# Engineering a nanobody against acylphosphatase

An isoleucine on a β-strand, with acidic residues on either side of it, marked the site studied here on the acylphosphatase of Anaeramoeba flamelloides. The binder was a nanobody (VHH) of 113 residues. All structures were predicted, and every effect on binding was a computational judgement of the modelled interface rather than a measurement.

Target sequence: MTESVTKYFRAIGDVQGVFFRKTICLAAKFKGLVGGASNLSNGQVEFILTGKEDTISQLIKSIEKTKPLNNFGAEVIDVLEVKKGRDLESHQMTTLNVTSFSMLHTYI

Starting nanobody: EVQLVESGGGVVQPGGSLRLSCVASRISVSTYDMAWYRQTPGNQRDWLATIRPDGRLFYADSVKGRFTVSRDNAKNTVYLQMNSLRPEDTALYYCRDPTDGYWGQGTLVTVSS

Backbone model:
């Protein structure tokens, strides 16, 4: 079976100020992934996912397909896998520190 | 298989304009998201602009107000109108179908005095 892998991504779209980082981290945590997400100054979000490759792929497809991602209107127009990103501990939000928020409904 | 063919690149002076074209096959530009990216040597491809099927337009802050994405459904073509060009706009420009993940081959734009 596949071993745990780490992949780095950038999300493009309406992804800042709409609880996107929290939405990704909650979804990743629910699926048993470890991850983190950070806003970039150019309006994009970078994120990291570690876990089973099939599970990572499923989450990425869900992020790409689901419009909106949450009840605050988060919407992704593209996701790119990138070669490098910041380490998990350097992210603004991670699966380790993410907390639920009762007014947030996620659809992924 | 989807093919995307960019054209319209060239050499232009700072402050000049160029219009890039991307002709698509096997998908309709009217029903698919279509995007423009660019890449400089040693760097990742940077997102510039996206046009959605419903006509919504998205632009990176670095090009907002200078670049305009549009499409001609009859020609199955997406355009990138680039105005007020700067030396930092020098790059290889790519058309992309984000839904299927396809890239064109790229067209080179050089902005040089």
């Amino acid at each position: 079976m596949t071993e745990s892998v780490t992949k780095y991504f950038r999300a493009i779209g309406d992804v800042q100020g709409v609880f996107f980082r929290k939405t990704i981290c909650l979804a990743a945590k629910f699926k048993g992934l470890v991850g983190g997400a950070s806003n970039l100054s150019n309006g994009q979000v970078e994120f990291i996912l570690t876990g089973k490759e099939d599970t990572i792929s499923q989450l990425i497809k869900s992020i790409e397909k689901t419009k909106p991602l949450n009840n605050f209107g988060a919407e992704v127009i593209d996701v790119l896998e990138v070669k490098k990103g910041r380490d998990l501990e350097s992210h603004q939000m991670t699966t380790l520190n993410v907390t639920s928020f009762s007014m947030l409904h996620t659809y992924i | 298989e989807v093919q995307l063919v960019e054209s319209g690149g060239g050499v232009v002076q700072p402050g000049g304009s160029l219009r890039l074209s991307c002709v698509a096959s096997r998908i309709s530009v009217s029903t698919y998201d279509m995007a423009w990216y660019r890449q400089t040597p040693g760097n990742q491809r940077d997102w510039l602009a996206t046009i959605r099927p419903d006509g919504r337009l998205f632009y990176a802050d670095s090009v907002k107000g200078r670049f305009t994405v549009s499409r001609d459904n009859a020609k199955n073509t997406v355009y990138l109108q680039m105005n007020s060009l700067r030396p930092e706009d020098t790059a290889l420009y790519y058309c992309r179908d984000p839904t299927d993940g396809y890239w064109g081959q790229g067209t080179l734009v050089t902005v040089s005095s």

Residues are numbered sequentially along each chain, not by an antibody scheme. In the starting model the isoleucine, target I77, lay against binder W47, T50 and F58. Target E75 formed salt bridges with binder R52 and R56, while target D78 met binder Y37, R96 and P98. The nanobody framework also covered target I12, L80 and V82.

Each design was made from, and compared with, the best sequence so far, called the parent sequence.

## 1. D33N

Binder D33, in CDR1, only grazed target I77. As far as binding the target went, D33N was predicted to be detrimental, and it was not kept. N33 made the same marginal contact, so the contacts did not explain why removing the charge was unfavorable.

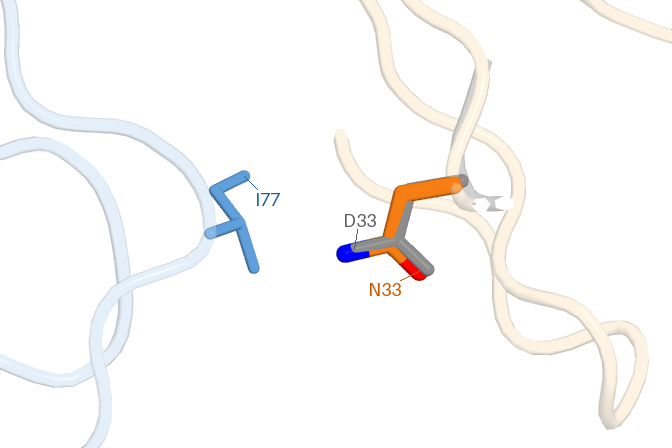
D33N beside target I77, with the old side chain in gray, the new one in orange and the target in blue. Throughout, dashed lines are the polar contacts of just the one model drawn; the text follows the consensus of the predictions, so the two can differ.

## 2. R52N/R96K/P98Y

Binder R52, in CDR2, paired with target E75 and lay against the like-charged K67. In CDR3, R96 formed a salt bridge with target D78, and P98 rested on the same aspartate. The predicted outcome of R52N/R96K/P98Y for engagement of the target was a large loss, and the parent sequence stood. The variant could not be placed reliably on the target. Disturbed salt bridges or the bulk of tyrosine may have contributed, but the effects could not be separated.

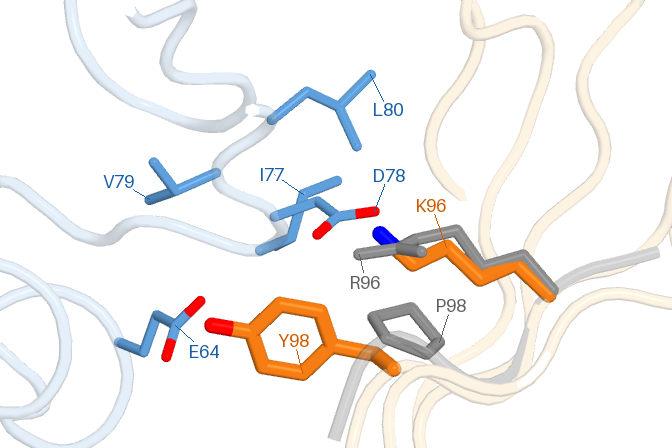
P98Y and R96K overlaid on the parent pose, near target E64, I77, D78, V79 and L80.

## 3. P98A

Binder P98, the CDR3 residue resting on target D78, was changed to alanine. In the prediction, P98A rendered the nanobody more potent at binding the target, and this design became the parent sequence. A98 still lay against D78, and binder R96 gained a contact with target L80. Removing the proline ring may have let the loop settle more closely on the strand.

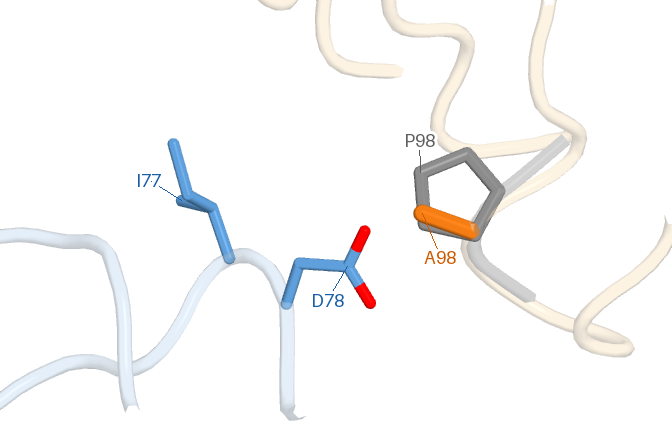
P98A beside target I77 and D78.

## 4. D33N

With A98 in place, binder D33 still made only glancing contact with target I77. Predicted binding of the target after D33N deteriorated, and the substitution was set aside. N33 had no persistent target contact, binder R52 no longer lay against target K67, and binder R96 lost target L80. These indirect changes suggested that the aspartate helped to position or electrostatically balance the binder's arginines.

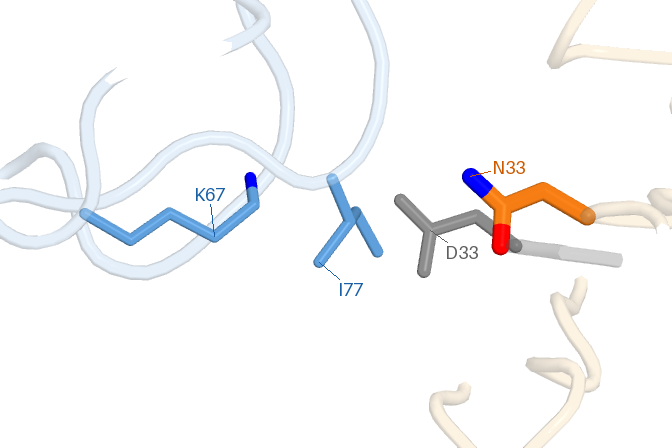
D33N with target K67 and I77.

## 5. F58V

The aromatic ring of binder F58, in CDR2, lay against target I77. Carrying F58V, the nanobody was predicted to be a much weaker binder than the parent sequence, which was retained. V58 made no lasting contact with the target, and a new salt bridge from binder R56 to target D14 did not compensate. Valine is hydrophobic, but it was probably too short to reach the isoleucine.

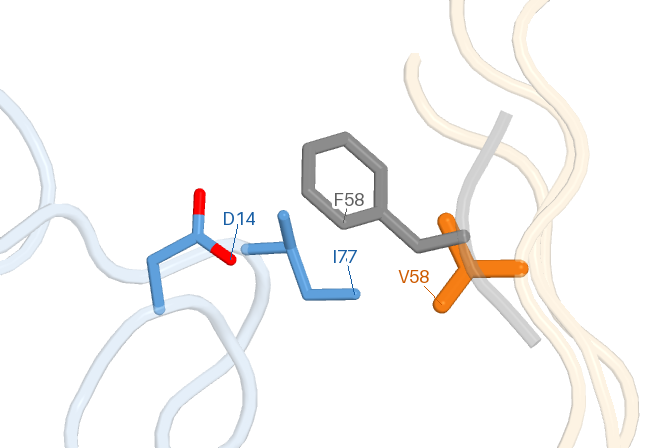
F58V with target D14 and I77.

## 6. V29I/R52Y/A98L

Binder V29, in CDR1, had no regular contact with the target. R52 met target K67 and E75, and A98 touched target D78. For binding the target, V29I/R52Y/A98L was computed to be strongly detrimental, and it was discarded. No dependable arrangement of the complex emerged. Crowding by tyrosine or leucine was plausible, but no single substitution could be blamed.

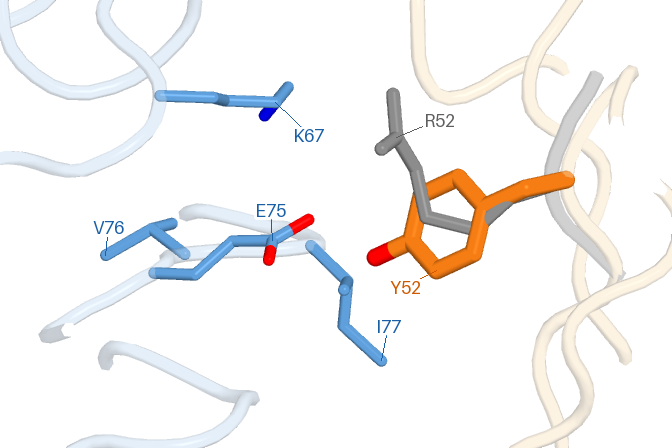
R52Y superimposed on the parent pose, with target K67, E75, V76 and I77.

## 7. S28T/Y32R/R52V

Binder S28 and Y32, both in CDR1, made no sustained target contact, whereas R52 lay between an attractive partner, target E75, and a repulsive one, K67. The modelled outcome of S28T/Y32R/R52V for engagement of the target was an improvement, and all three substitutions entered the parent sequence.

T28 and R32 had no steady partners on the target, and V52 only brushed I77. Relieving the repulsion from K67 may have outweighed the lost salt bridge, particularly as binder R56 still paired with E75. R52V was not tested alone, however, so the gain belonged to the group.

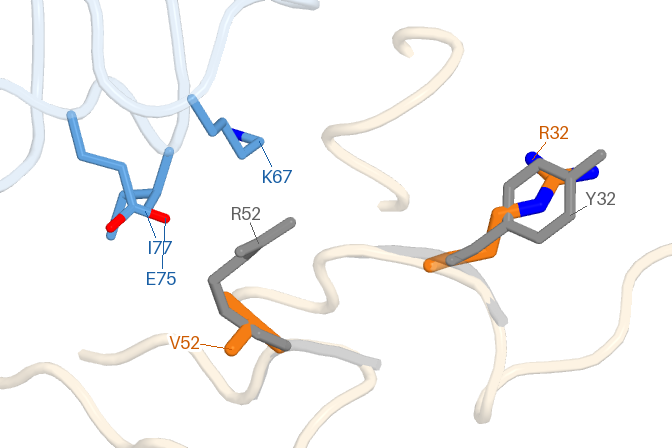
R52V and Y32R with target K67, E75 and I77.

## 8. T50K

Binder T50, in CDR2, sat against target I77. T50K was predicted to render the nanobody far less potent at binding, so threonine stayed. The model gave no trustworthy placement for the variant. A long, charged side chain was probably hard to accommodate where a compact one had met a nonpolar surface.

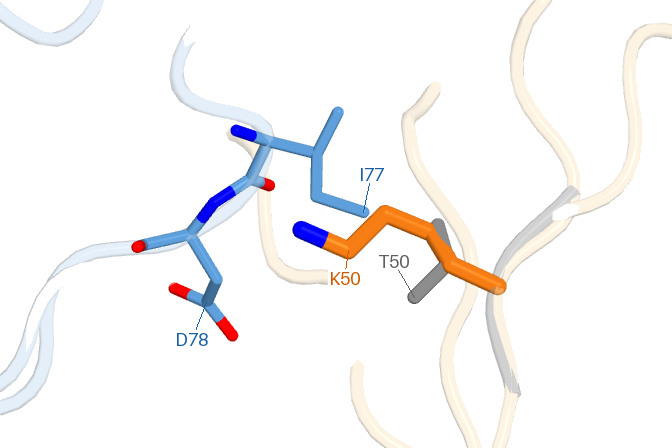
T50K laid onto the parent pose, beside target I77 and D78.

## 9. V52G/F58I/R96Q

Binder V52 lightly touched target I77, F58 pressed against it, and R96 engaged target D78 and L80. Computed binding after V52G/F58I/R96Q deteriorated sharply, and the parent sequence was unchanged. The bound geometry was uncertain. The design gave up both nonpolar surface and the charge that paired with D78, and either loss could have mattered.

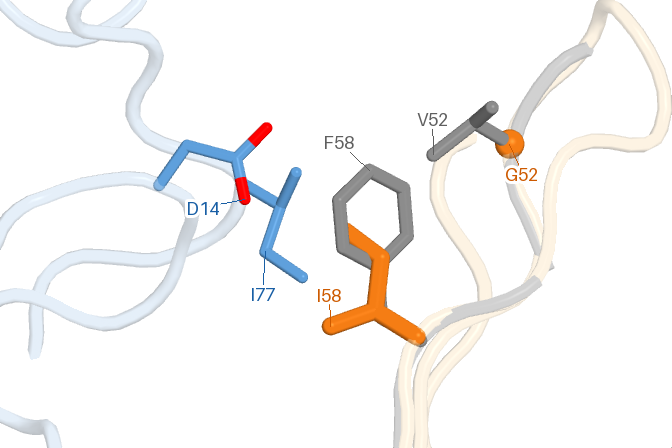
F58I and V52G with target D14 and I77.

## 10. D33N

In a parent sequence now containing T28, R32 and V52, binder D33 grazed target K67 and I77. Carrying D33N, the nanobody was expected to be a stronger binder, and this design became the parent sequence.

N33 formed a hydrogen bond to the backbone of target I77; an amide, unlike a carboxylate, can donate such a bond as well as accept one. The same substitution had been unfavorable in designs 1 and 4, when R52 was present. One interpretation was that D33 had balanced that arginine and became dispensable once it was gone, although the CDR1 changes could also have contributed. The value of a substitution thus depended on the sequence around it.

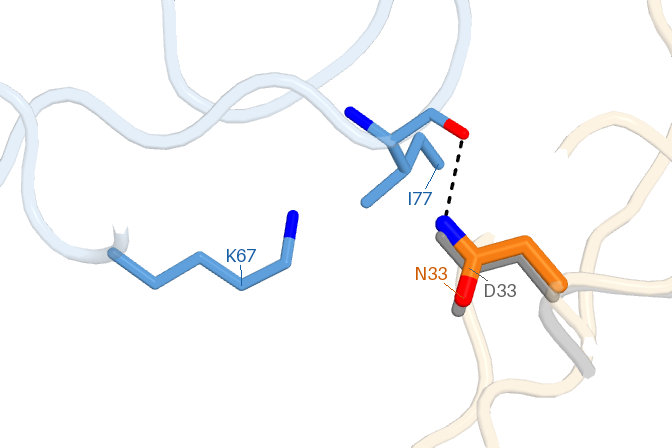
D33N near target K67 and I77.

## 11. R56M

Binder R56, in CDR2, supplied the remaining salt bridge to target E75. As far as predicted binding went, R56M was detrimental, and arginine was kept. M56 found no stable partner on the target. Methionine is also long and flexible, so the loss pointed to the charged end of arginine as the useful feature.

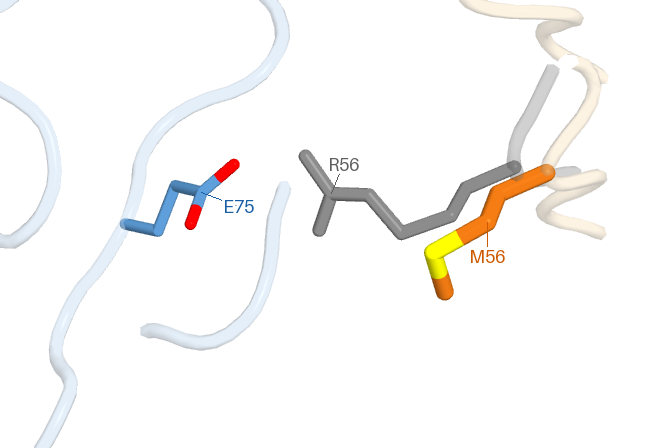
R56M beside target E75.

## 12. T50H

Binder T50, still against target I77, was changed to histidine. The computed outcome of T50H for engagement of the target was a large loss, and it was not adopted.

H50 touched target I77 and D78 and hydrogen-bonded to the latter, while binder N33 and V52 also packed against I77. However, binder Y37 lost its contact with target I12, and R96 its contact with target L80. The larger side chain probably shifted the interface, adding local contacts at the expense of hydrophobic packing elsewhere.

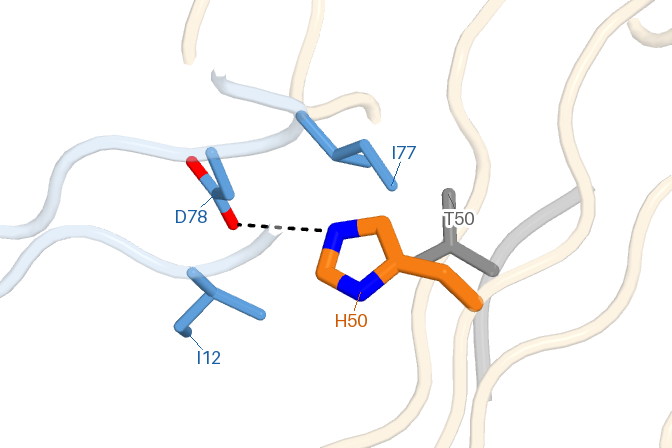
T50H with target I12, I77 and D78.

## 13. T50V/F58S/A98V

Binder T50 and F58 both met target I77, and A98 met target D78. According to the model, T50V/F58S/A98V left the nanobody far less potent at binding than the parent sequence, which stood. No reliable complex was obtained. Loss of the aromatic ring was a reasonable suspect, given design 5, but the two valines might also have been harmful.

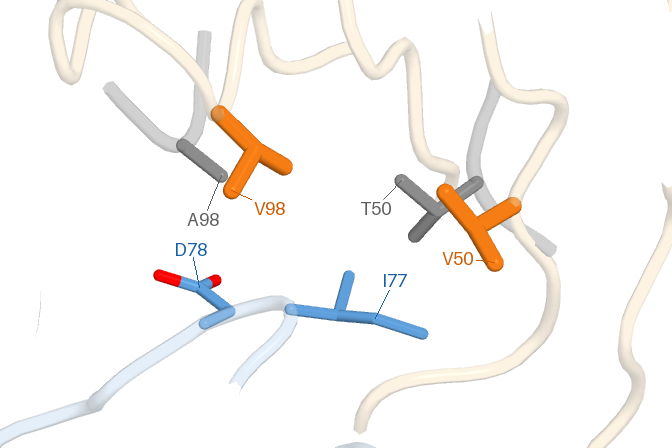
A98V and T50V beside target I77 and D78.

## 14. F58L

Binder F58, packed against target I77, was replaced by leucine, which reaches farther than valine. Modelled binding after F58L deteriorated, and phenylalanine remained. L58 preserved the contact with I77, so the difference presumably lay in its quality: a broad, flat ring may cover the isoleucine better than a branched chain.

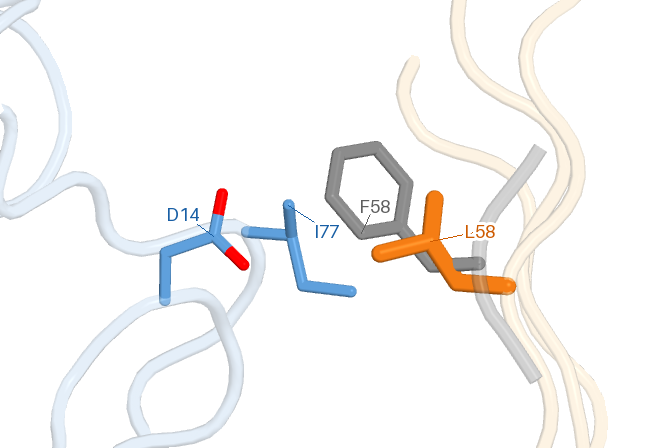
F58L with target D14 and I77.

## 15. N33W/R56H/R96N

Binder N33 bonded to the backbone of target I77, and R56 paired with target E75. R96 formed a salt bridge with target D78, lay against D78 and L80, and hydrogen-bonded to the backbone of V79. Carrying N33W/R56H/R96N, the nanobody was predicted to be a far weaker binder, and the design was dropped. Its position on the target was unresolved, probably because polar anchors along the strand had been replaced together.

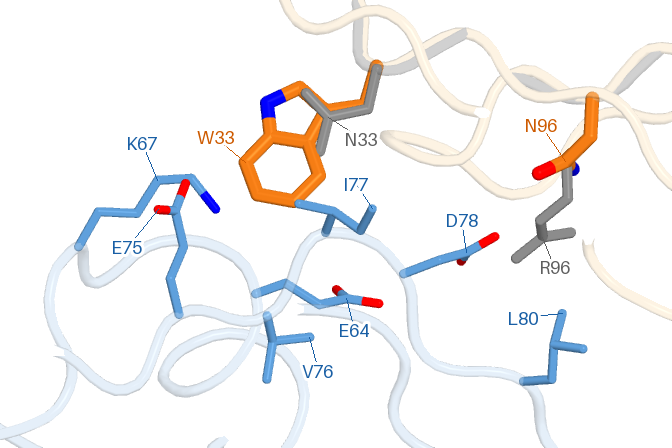
N33W and R96N overlaid on the parent pose, with target residues including E75, I77, D78 and L80.

## 16. F58I

Binder F58, the aromatic partner of target I77, was changed to isoleucine alone. For binding the target, F58I was predicted to be detrimental, and the parent sequence was retained. I58 still reached I77, but binder R56 lost its salt bridge to target E75. The β-branched side chain may have fitted less well than the ring and altered the neighboring part of CDR2.

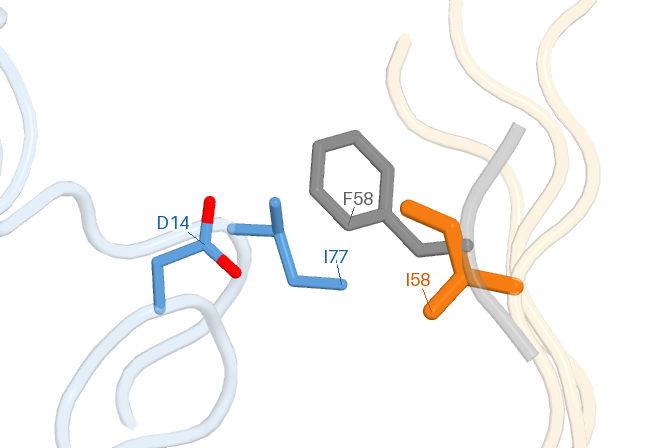
F58I with target D14 and I77.

## 17. T50I/R96K/A98Y

Binder T50 touched target I77, R96 engaged target D78, V79 and L80, and A98 rested on D78. The predicted outcome of T50I/R96K/A98Y for engagement of the target was a large loss, and none of the substitutions was kept. The complex was too uncertain for contacts to be assigned. Added bulk at positions 50 and 98 may have caused crowding, and lysine may not have reproduced arginine's hydrogen bonding despite sharing its charge.

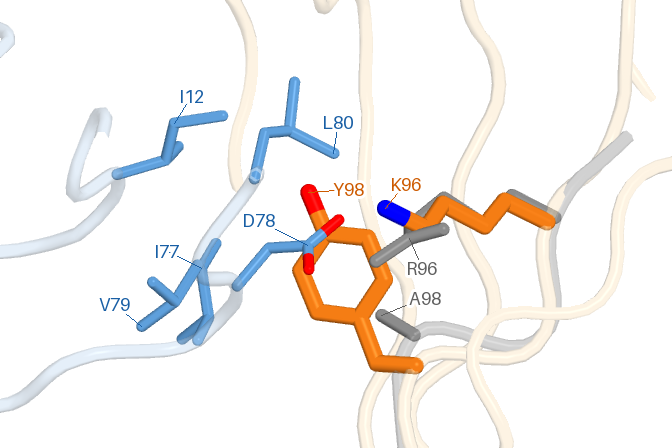
A98Y and R96K superimposed on the parent pose, with target I12, I77, D78, V79 and L80.

## The resulting design and the preferences of the site

The best sequence was design 10, which carried S28T/Y32R/D33N/R52V/P98A. It was predicted to bind far better than the starting nanobody, and its interface was modelled with confidence.

Final nanobody: EVQLVESGGGVVQPGGSLRLSCVASRITVSTRNMAWYRQTPGNQRDWLATIVPDGRLFYADSVKGRFTVSRDNAKNTVYLQMNSLRPEDTALYYCRDATDGYWGQGTLVTVSS

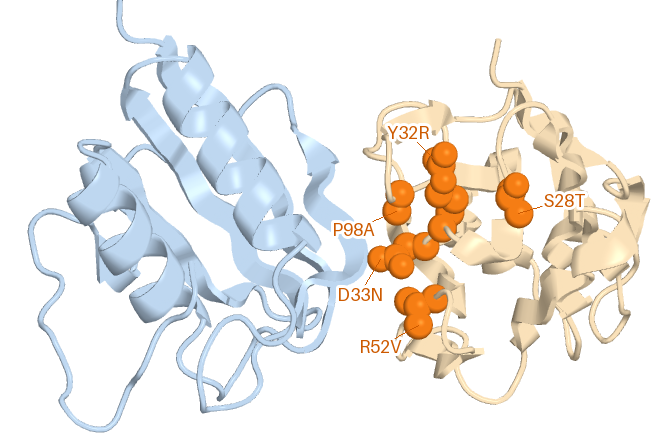
The whole final complex, with the target in pale blue, the binder in pale orange and the side chains that differ from the start as orange spheres.

The predictions favored close packing around target I77 by binder W47, a compact threonine at position 50 and an aromatic phenylalanine at 58. Framework residues Y37, W47 and W103, which were never varied, covered target I12 and L80 between them, and Y37 also hydrogen-bonded to D78.

Along the target strand, the models favored arginine at binder position 56 for E75, asparagine at 33 for the I77 backbone (only after S28T/Y32R/R52V), and alanine over proline at 98, beside D78. Binder R96 engaged target D78, V79 and L80. Every design that replaced it fared much worse, although it was never changed alone.

The predictions argued against lysine or histidine at position 50, aliphatic replacements at 58 and loss of the charge at 56. More tentatively, since the evidence came from combined substitutions, they disfavored bulky residues at 98 and a positive charge at 52, next to target K67.